# Reworking a nanobody interface, edit by edit

Target, the DUF6894 domain-containing protein from Bradyrhizobium: MPRYYFDTSDNEKFVPDDVGVEIASFEDVKREASRAMADFAKDVLPGSVVRTLAIVVRDGGGPVLRVGLRFEIEHAAVR

Starting binder, a nanobody, with each chain numbered sequentially from its first residue: QVQLQESGGGLVQAGGSLRLSCAASGRTSSDDDMGWFRQAPGKEREFVAAVLGGVDGTYYADSVKGRFTISRDNAKNTVFLQMNSLKPEDTAVYYCAGQSADNDFLRPEAWEYWGKGTQVTVSS

The predicted pose of the binder on its target:
């Protein structure tokens, strides 16, 4: 099975994945990236007002997919 | 329309160095993804290095890590590839490519605009 690496970015703090995980299909890669983003957001968003998160998925041939999340708490009045 | 022009290729002995440049013109953004790819005769185009838009960082193929460095000069709309400790296996046509950071797919076939390529030949 191909091995994929999930690097995370939190505003500008970049953390490479040195371990990786074997995943059989690209559809499963997309699902795992979405799950990883949900878990990442759960860990870092509480207490945040504005946050930009990204996960970049790599395989042996380089980057293959990017998942991003922009989080913002807005007041009722427009900025 | 974005136009990319590579330069800096040539013939070099193994162990030598080259610096490739990629000048972008047309509608580009400093947030675009920019990358280098290469294709040797009879092989598929492969990823070499990229700088992804925003704060995603820089990426390298395992075969070039520690030897190649990608950098970007946004004031000049130019991306560079410094290639050190060159090996005969690095012989290829090197292509610069770019895309909007809104494009989530990063495999070579997903990149939106490409240069014409520059030949790098490393002799033993």

Every structure and every effect on binding described here was computed; none was measured in a laboratory.

## 1. Trial 1

Three edits were made together to the starting design, the first baseline: V to N at position 55 in CDR2, and A to W at position 101 and L to V at position 106, both in CDR3. The result was a poorer predicted binder, so the baseline stayed as it was. In the baseline, L106 lay against target P63, V64, L65 and R66 and paired with V64 backbone to backbone. A101 made a backbone hydrogen bond to target R66, while V55 only grazed S9. The variant's modelled pose was too uncertain to show which contacts survived. The bulk of W101 may have been hard to fit, but the three edits cannot be separated.

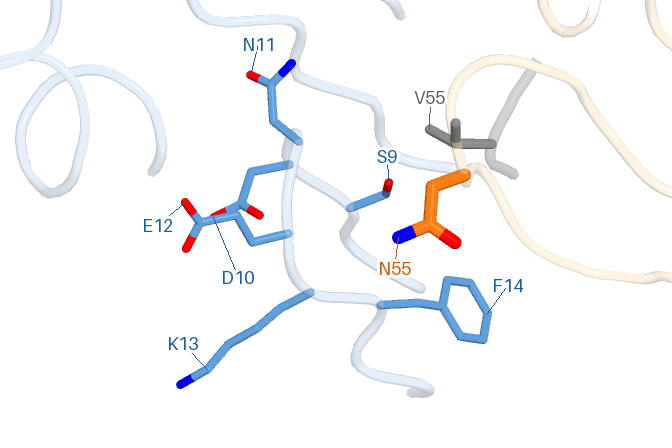
The edit V to N at position 55, with the old side chain in gray, the new one in orange and target residues S9, D10, N11, E12, K13 and F14 in blue. Dashes in these pictures mark polar contacts in a single prediction; a bond that most other predictions lack is treated as absent in the text.

## 2. Trial 2

The edit was D to E at position 104 in CDR3. The modelled interface improved, and E104 was carried into the baseline. D104 had paired with target R66 through backbone alone. E104 kept that pairing and also touched target L65, while the binder's R107 gained contact with target F26. Glutamate keeps the negative charge but is longer, which probably explains the added reach.

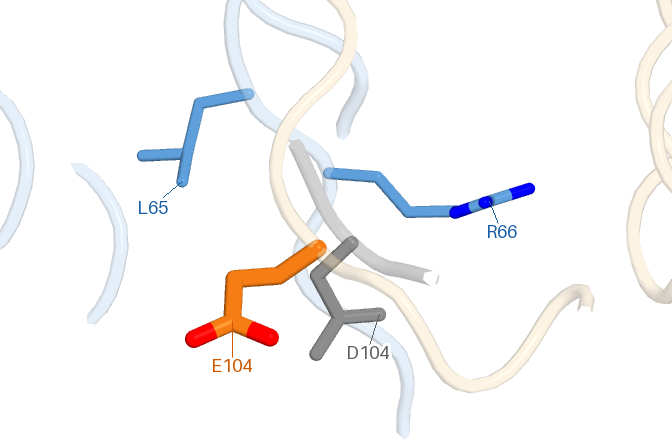
The edit D to E at position 104, near target residues L65 and R66.

## 3. Trial 3

This trial combined D to E at position 33 in CDR1, Y to V at position 59 in CDR2 and F to Y at position 105 in CDR3. Predicted binding was far weaker, and none of the edits was kept. In the baseline, D33 formed a salt bridge with target R66, Y59 covered F14, V56, R58 and P63, and F105 sat against F26 and L65. No dependable pose emerged for the variant. Valine is much smaller than tyrosine and may have left part of that surface uncovered, though any of the three edits could have contributed.

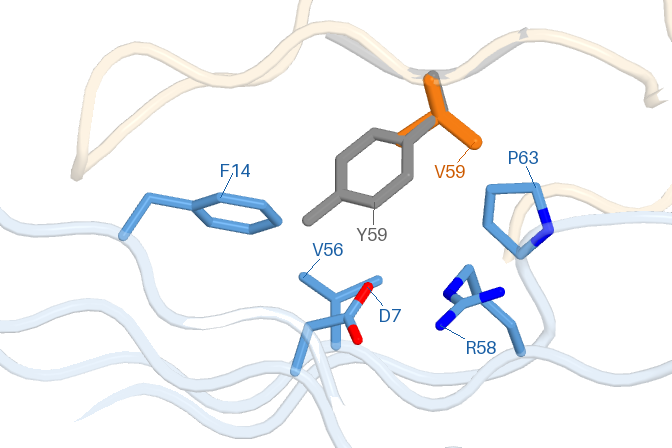
The edit Y to V at position 59, laid onto the earlier design's pose, with target residues D7, F14, V56, R58 and P63.

## 4. Trial 4

Here the edit was E to K at position 104, reversing the charge at that CDR3 site. It brought a large predicted loss, and E104 stayed. E104 had touched target L65 and paired with R66 through the backbone; the model of K104 was too unsure to show either contact. A likely reason is repulsion, since lysine puts a positive charge near the positive R66.

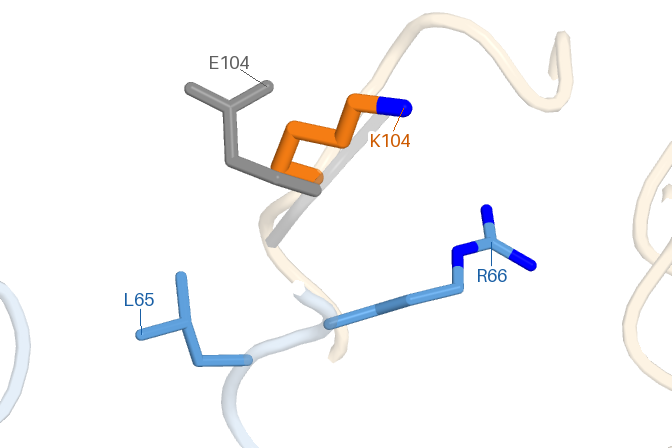
The edit E to K at position 104, near target residues L65 and R66.

## 5. Trial 5

Three CDR2 edits were tried at once: G to M at position 53, D to K at position 56 and Y to R at position 59. The variant was a far poorer predicted binder, and the baseline was unchanged. Before the edits, G53 made only marginal contact with target R66, D56 had no lasting contact, and Y59 covered F14, V56, R58 and P63. The new pose could not be trusted. Arginine at 59 would bring positive charge close to target R58, a plausible source of trouble, but the trial does not isolate it.

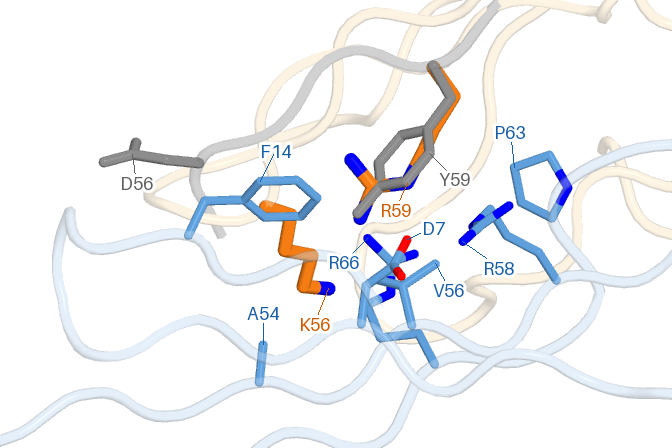
The edits Y to R at position 59 and D to K at position 56, laid onto the earlier design's pose, with target residues D7, F14, A54, V56, R58, P63 and R66.

## 6. Trial 6

N was changed to G at position 103 in CDR3. The modelled interface deteriorated, so N103 was retained. The backbone hydrogen bond from position 103 to target R66 survived. What disappeared lay next door: E104 no longer touched target L65, and R107 no longer reached F26. Removing the side chain may have unsettled the neighboring loop, though N103's own side chain had no listed contact.

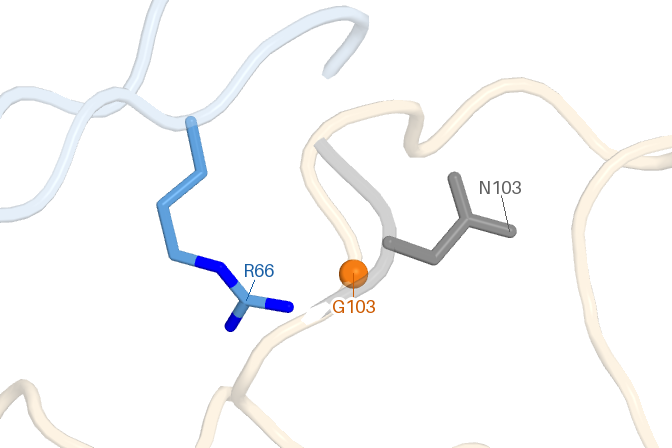
The edit N to G at position 103, near target residue R66.

## 7. Trial 7

The edits were G to A at position 53 in CDR2, with L to E at position 106 and R to N at position 107 in CDR3. Together they produced a much weaker predicted binder, and all three were dropped. L106 had rested on target P63, V64, L65 and R66; R107 had formed a salt bridge with D59 and touched F26 and V64. The variant gave no reliable pose. Asparagine cannot replace arginine's positive charge opposite D59, and glutamate suits an apolar surface poorly, so either edit may have done harm.

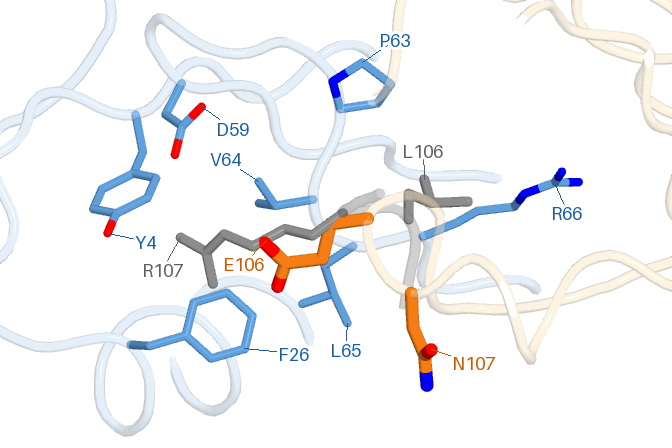
The edits L to E at position 106 and R to N at position 107, with target residues Y4, F26, D59, P63, V64, L65 and R66.

## 8. Trial 8

Position 104 was edited again, this time from E to L. This was a predicted loss, and the baseline kept E104. L104 preserved the backbone pairing with target R66 but lost the contact with L65, and R107 lost its contact with F26. Leucine is apolar yet did not hold the apolar L65 in the model. The missing negative charge near R66 may also have counted.

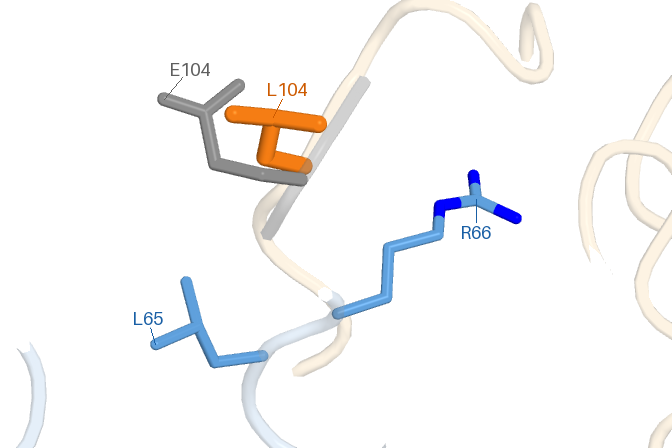
The edit E to L at position 104, near target residues L65 and R66.

## 9. Trial 9

The edit was V to P at position 55 in CDR2. Predicted binding was essentially unchanged, and V55 stayed in the baseline. V55 had made slight contact with target A54 and R66; P55 made equally slight contact with S9 and A54. With so little contact on either side of the swap, a neutral result is unsurprising.

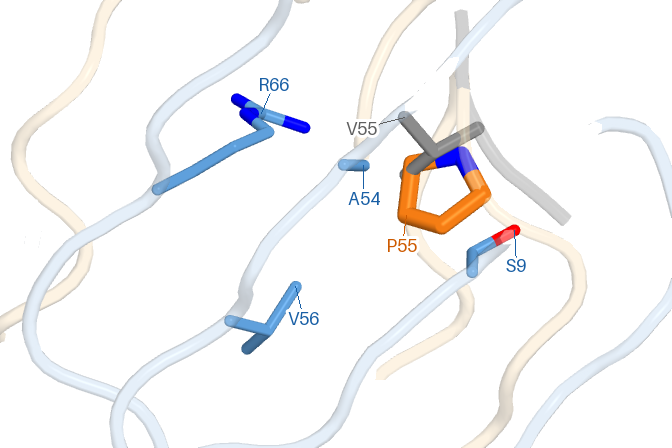
The edit V to P at position 55, with target residues S9, A54, V56 and R66.

## 10. Trial 10

N was changed to D at position 103 in CDR3. The variant was a poorer predicted binder, and N103 remained. As with glycine, the backbone hydrogen bond to target R66 persisted while R107 lost its contact with F26. The binder's K65 also came near target R58, placing two positive charges close together. These shifts fit the loss, but why aspartate would cause them is not clear from the contacts.

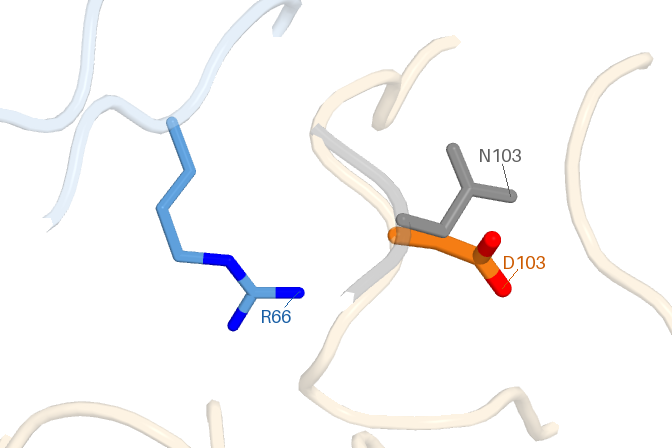
The edit N to D at position 103, near target residue R66.

## 11. Trial 11

This trial made a single edit, L to Q at position 106 in CDR3. The predicted loss was large, and L106 was kept. L106 had covered target P63, V64, L65 and R66 and paired with V64 through the backbone, whereas Q106 yielded no pose worth reading. Glutamine is similar in size but polar, so the likely problem is a polar group set against a largely apolar surface.

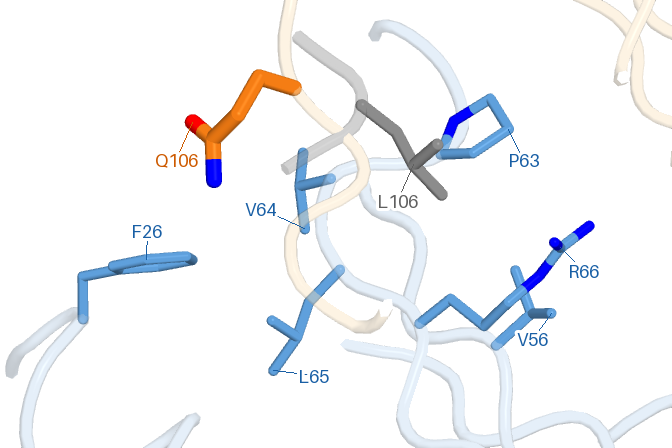
The edit L to Q at position 106, with target residues F26, V56, P63, V64, L65 and R66.

## 12. Trial 12

Three edits were combined: D to G at position 33 in CDR1, with L to Y at position 52 and G to T at position 53 in CDR2. Predicted binding was far weaker, and the baseline did not change. D33 had held its salt bridge with target R66, L52 had lain against V56, and G53 had made marginal contact with R66. The variant's pose was unreliable. Glycine cannot supply the charge that D33 offered R66, but the other edits may share the blame.

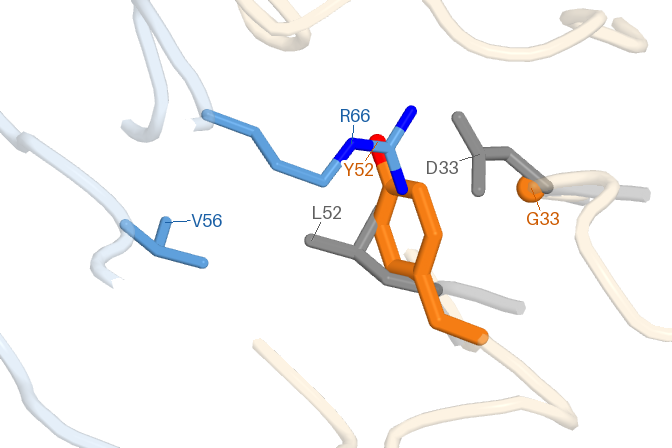
The edits L to Y at position 52 and D to G at position 33, laid onto the earlier design's pose, with target residues V56 and R66.

## 13. Trial 13

L was changed to T at position 52 in CDR2, with nothing else altered. The modelled interface deteriorated badly, and L52 was retained. L52's listed contact was with target V56; T52 in the binder gave no trustworthy pose. Threonine is smaller and more polar, and so probably a weaker partner for an apolar valine.

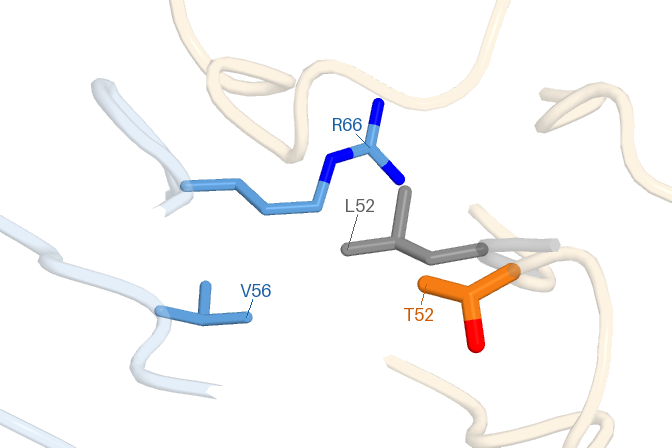
The edit L to T at position 52, laid onto the earlier design's pose, with target residues V56 and R66.

## 14. Trial 14

The edit was G to N at position 54 in CDR2. The variant was a better predicted binder, and N54 joined E104 in the baseline. G54 had no lasting target contact, but N54 touched target T52. Nearby, V55 now met F14, and D56 hydrogen-bonded to S9 through both backbone and side chain. Asparagine adds a small polar side chain where glycine had none, which probably accounts for the T52 contact.

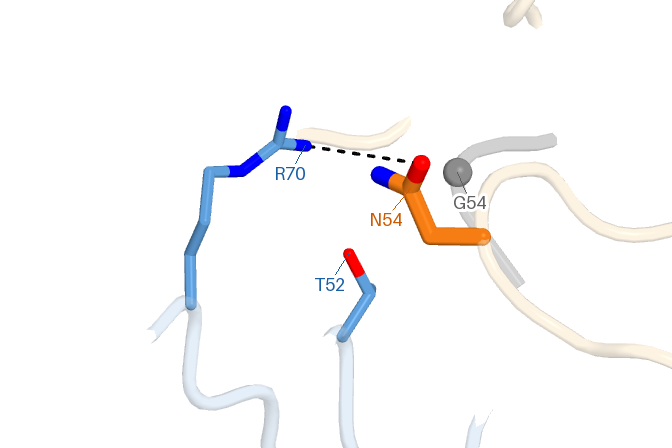
The edit G to N at position 54, with target residues T52 and R70.

## 15. Trial 15

Three CDR2 edits came together: D to F at position 56, T to P at position 58 and Y to M at position 59. Predicted binding was stronger, and all three entered the baseline. D56 had hydrogen-bonded through its side chain to S9 and to the backbone of N11 and E12, but sat near the like-charged D10. F56 gave up those side-chain bonds, kept the backbone bond to S9 and lay against N11, E12 and K13. M59 still covered F14, V56, R58 and P63, without Y59's hydrogen bond to D7. Position 58 had no lasting contact before or after, and F47 lost its contact with G62. Relief from the charge clash with D10 may have helped, but the gain belongs to the set.

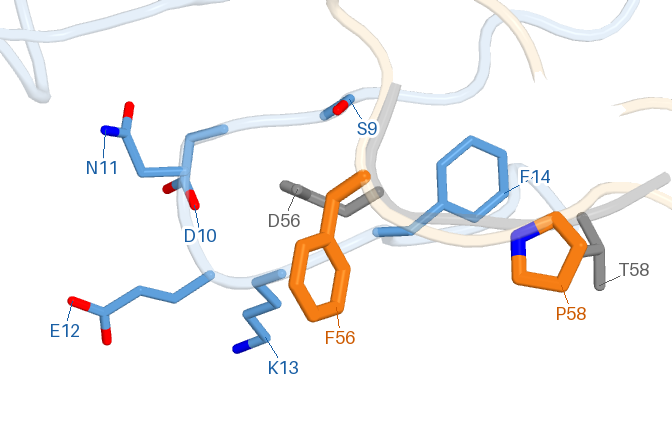
The edits D to F at position 56 and T to P at position 58, with target residues S9, D10, N11, E12, K13 and F14.

## 16. Trial 16

N was changed to Q at position 54 in CDR2. This gave a far poorer predicted binder, and N54 stayed. Q54 lost the contact with target T52. G53 lost a backbone hydrogen bond to R66, and V55 lost F14 and V56. New contacts from F47 to G62 and from F56 to D7 and T8 did not make up for this. Glutamine carries the same amide on a longer side chain, so size is the likely difference.

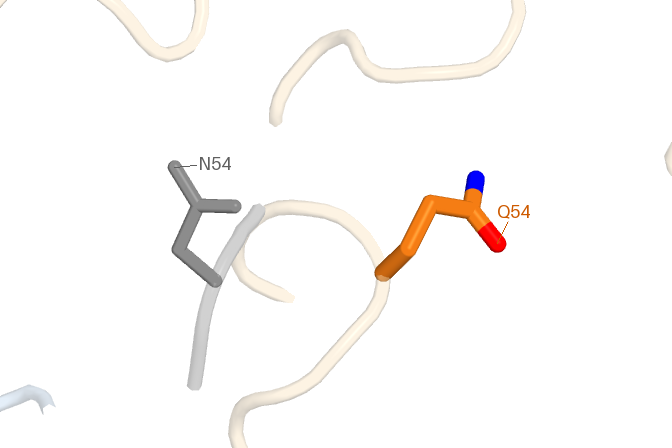
The edit N to Q at position 54, with the old binder laid onto the new pose and no target residue close enough to be drawn.

## The final design

The best design overall was the baseline set in trial 15, carrying E104, N54, F56, P58 and M59. It is a far better predicted binder than the starting design, with a confident modelled interface.

Final binder: QVQLQESGGGLVQAGGSLRLSCAASGRTSSDDDMGWFRQAPGKEREFVAAVLGNVFGPMYADSVKGRFTISRDNAKNTVFLQMNSLKPEDTAVYYCAGQSADNEFLRPEAWEYWGKGTQVTVSS

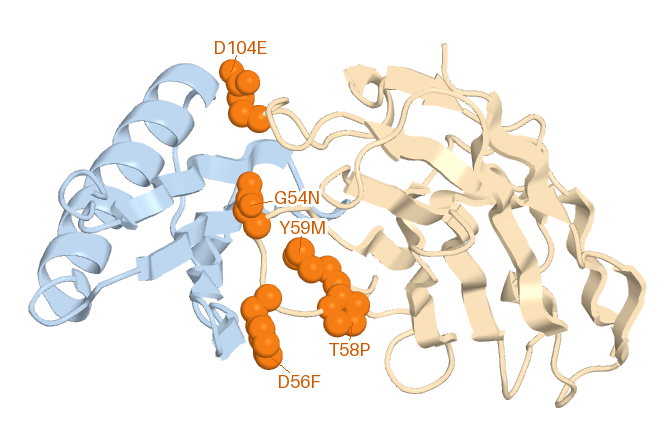
The whole final complex, with the target in pale blue, the binder in pale orange and the side chains that differ from the start as orange spheres.

## What this target wants from a binder

The predictions favor an apolar core facing target F14, V56, P63, V64 and L65. L106 and L52 are the clearest anchors: single edits to glutamine and threonine, respectively, each brought a large predicted loss. F105 adds aromatic contact with F26 and L65, though its replacement was tried only alongside other edits. Position 59 appears to need a sizeable side chain without positive charge; tyrosine and methionine both covered the site, but no edit there was tested alone.

Charge matters around target R66 and D59. At position 104, glutamate was favored over aspartate, leucine and especially lysine. D33 and R107 form salt bridges with R66 and D59 and seem worth keeping, although their edits were always combined with others. N103 is best left alone: glycine and aspartate both kept its backbone bond yet weakened predicted binding.

In CDR2, position 54 favors asparagine over both glycine and the longer glutamine. Position 55 tolerates valine or proline, at least as tested before N54 was present. Phenylalanine at 56 belongs to a favorable set, but its own share is unknown. Above all, the predictions advise against polar replacements in the apolar core and positive charge at position 104 beside R66.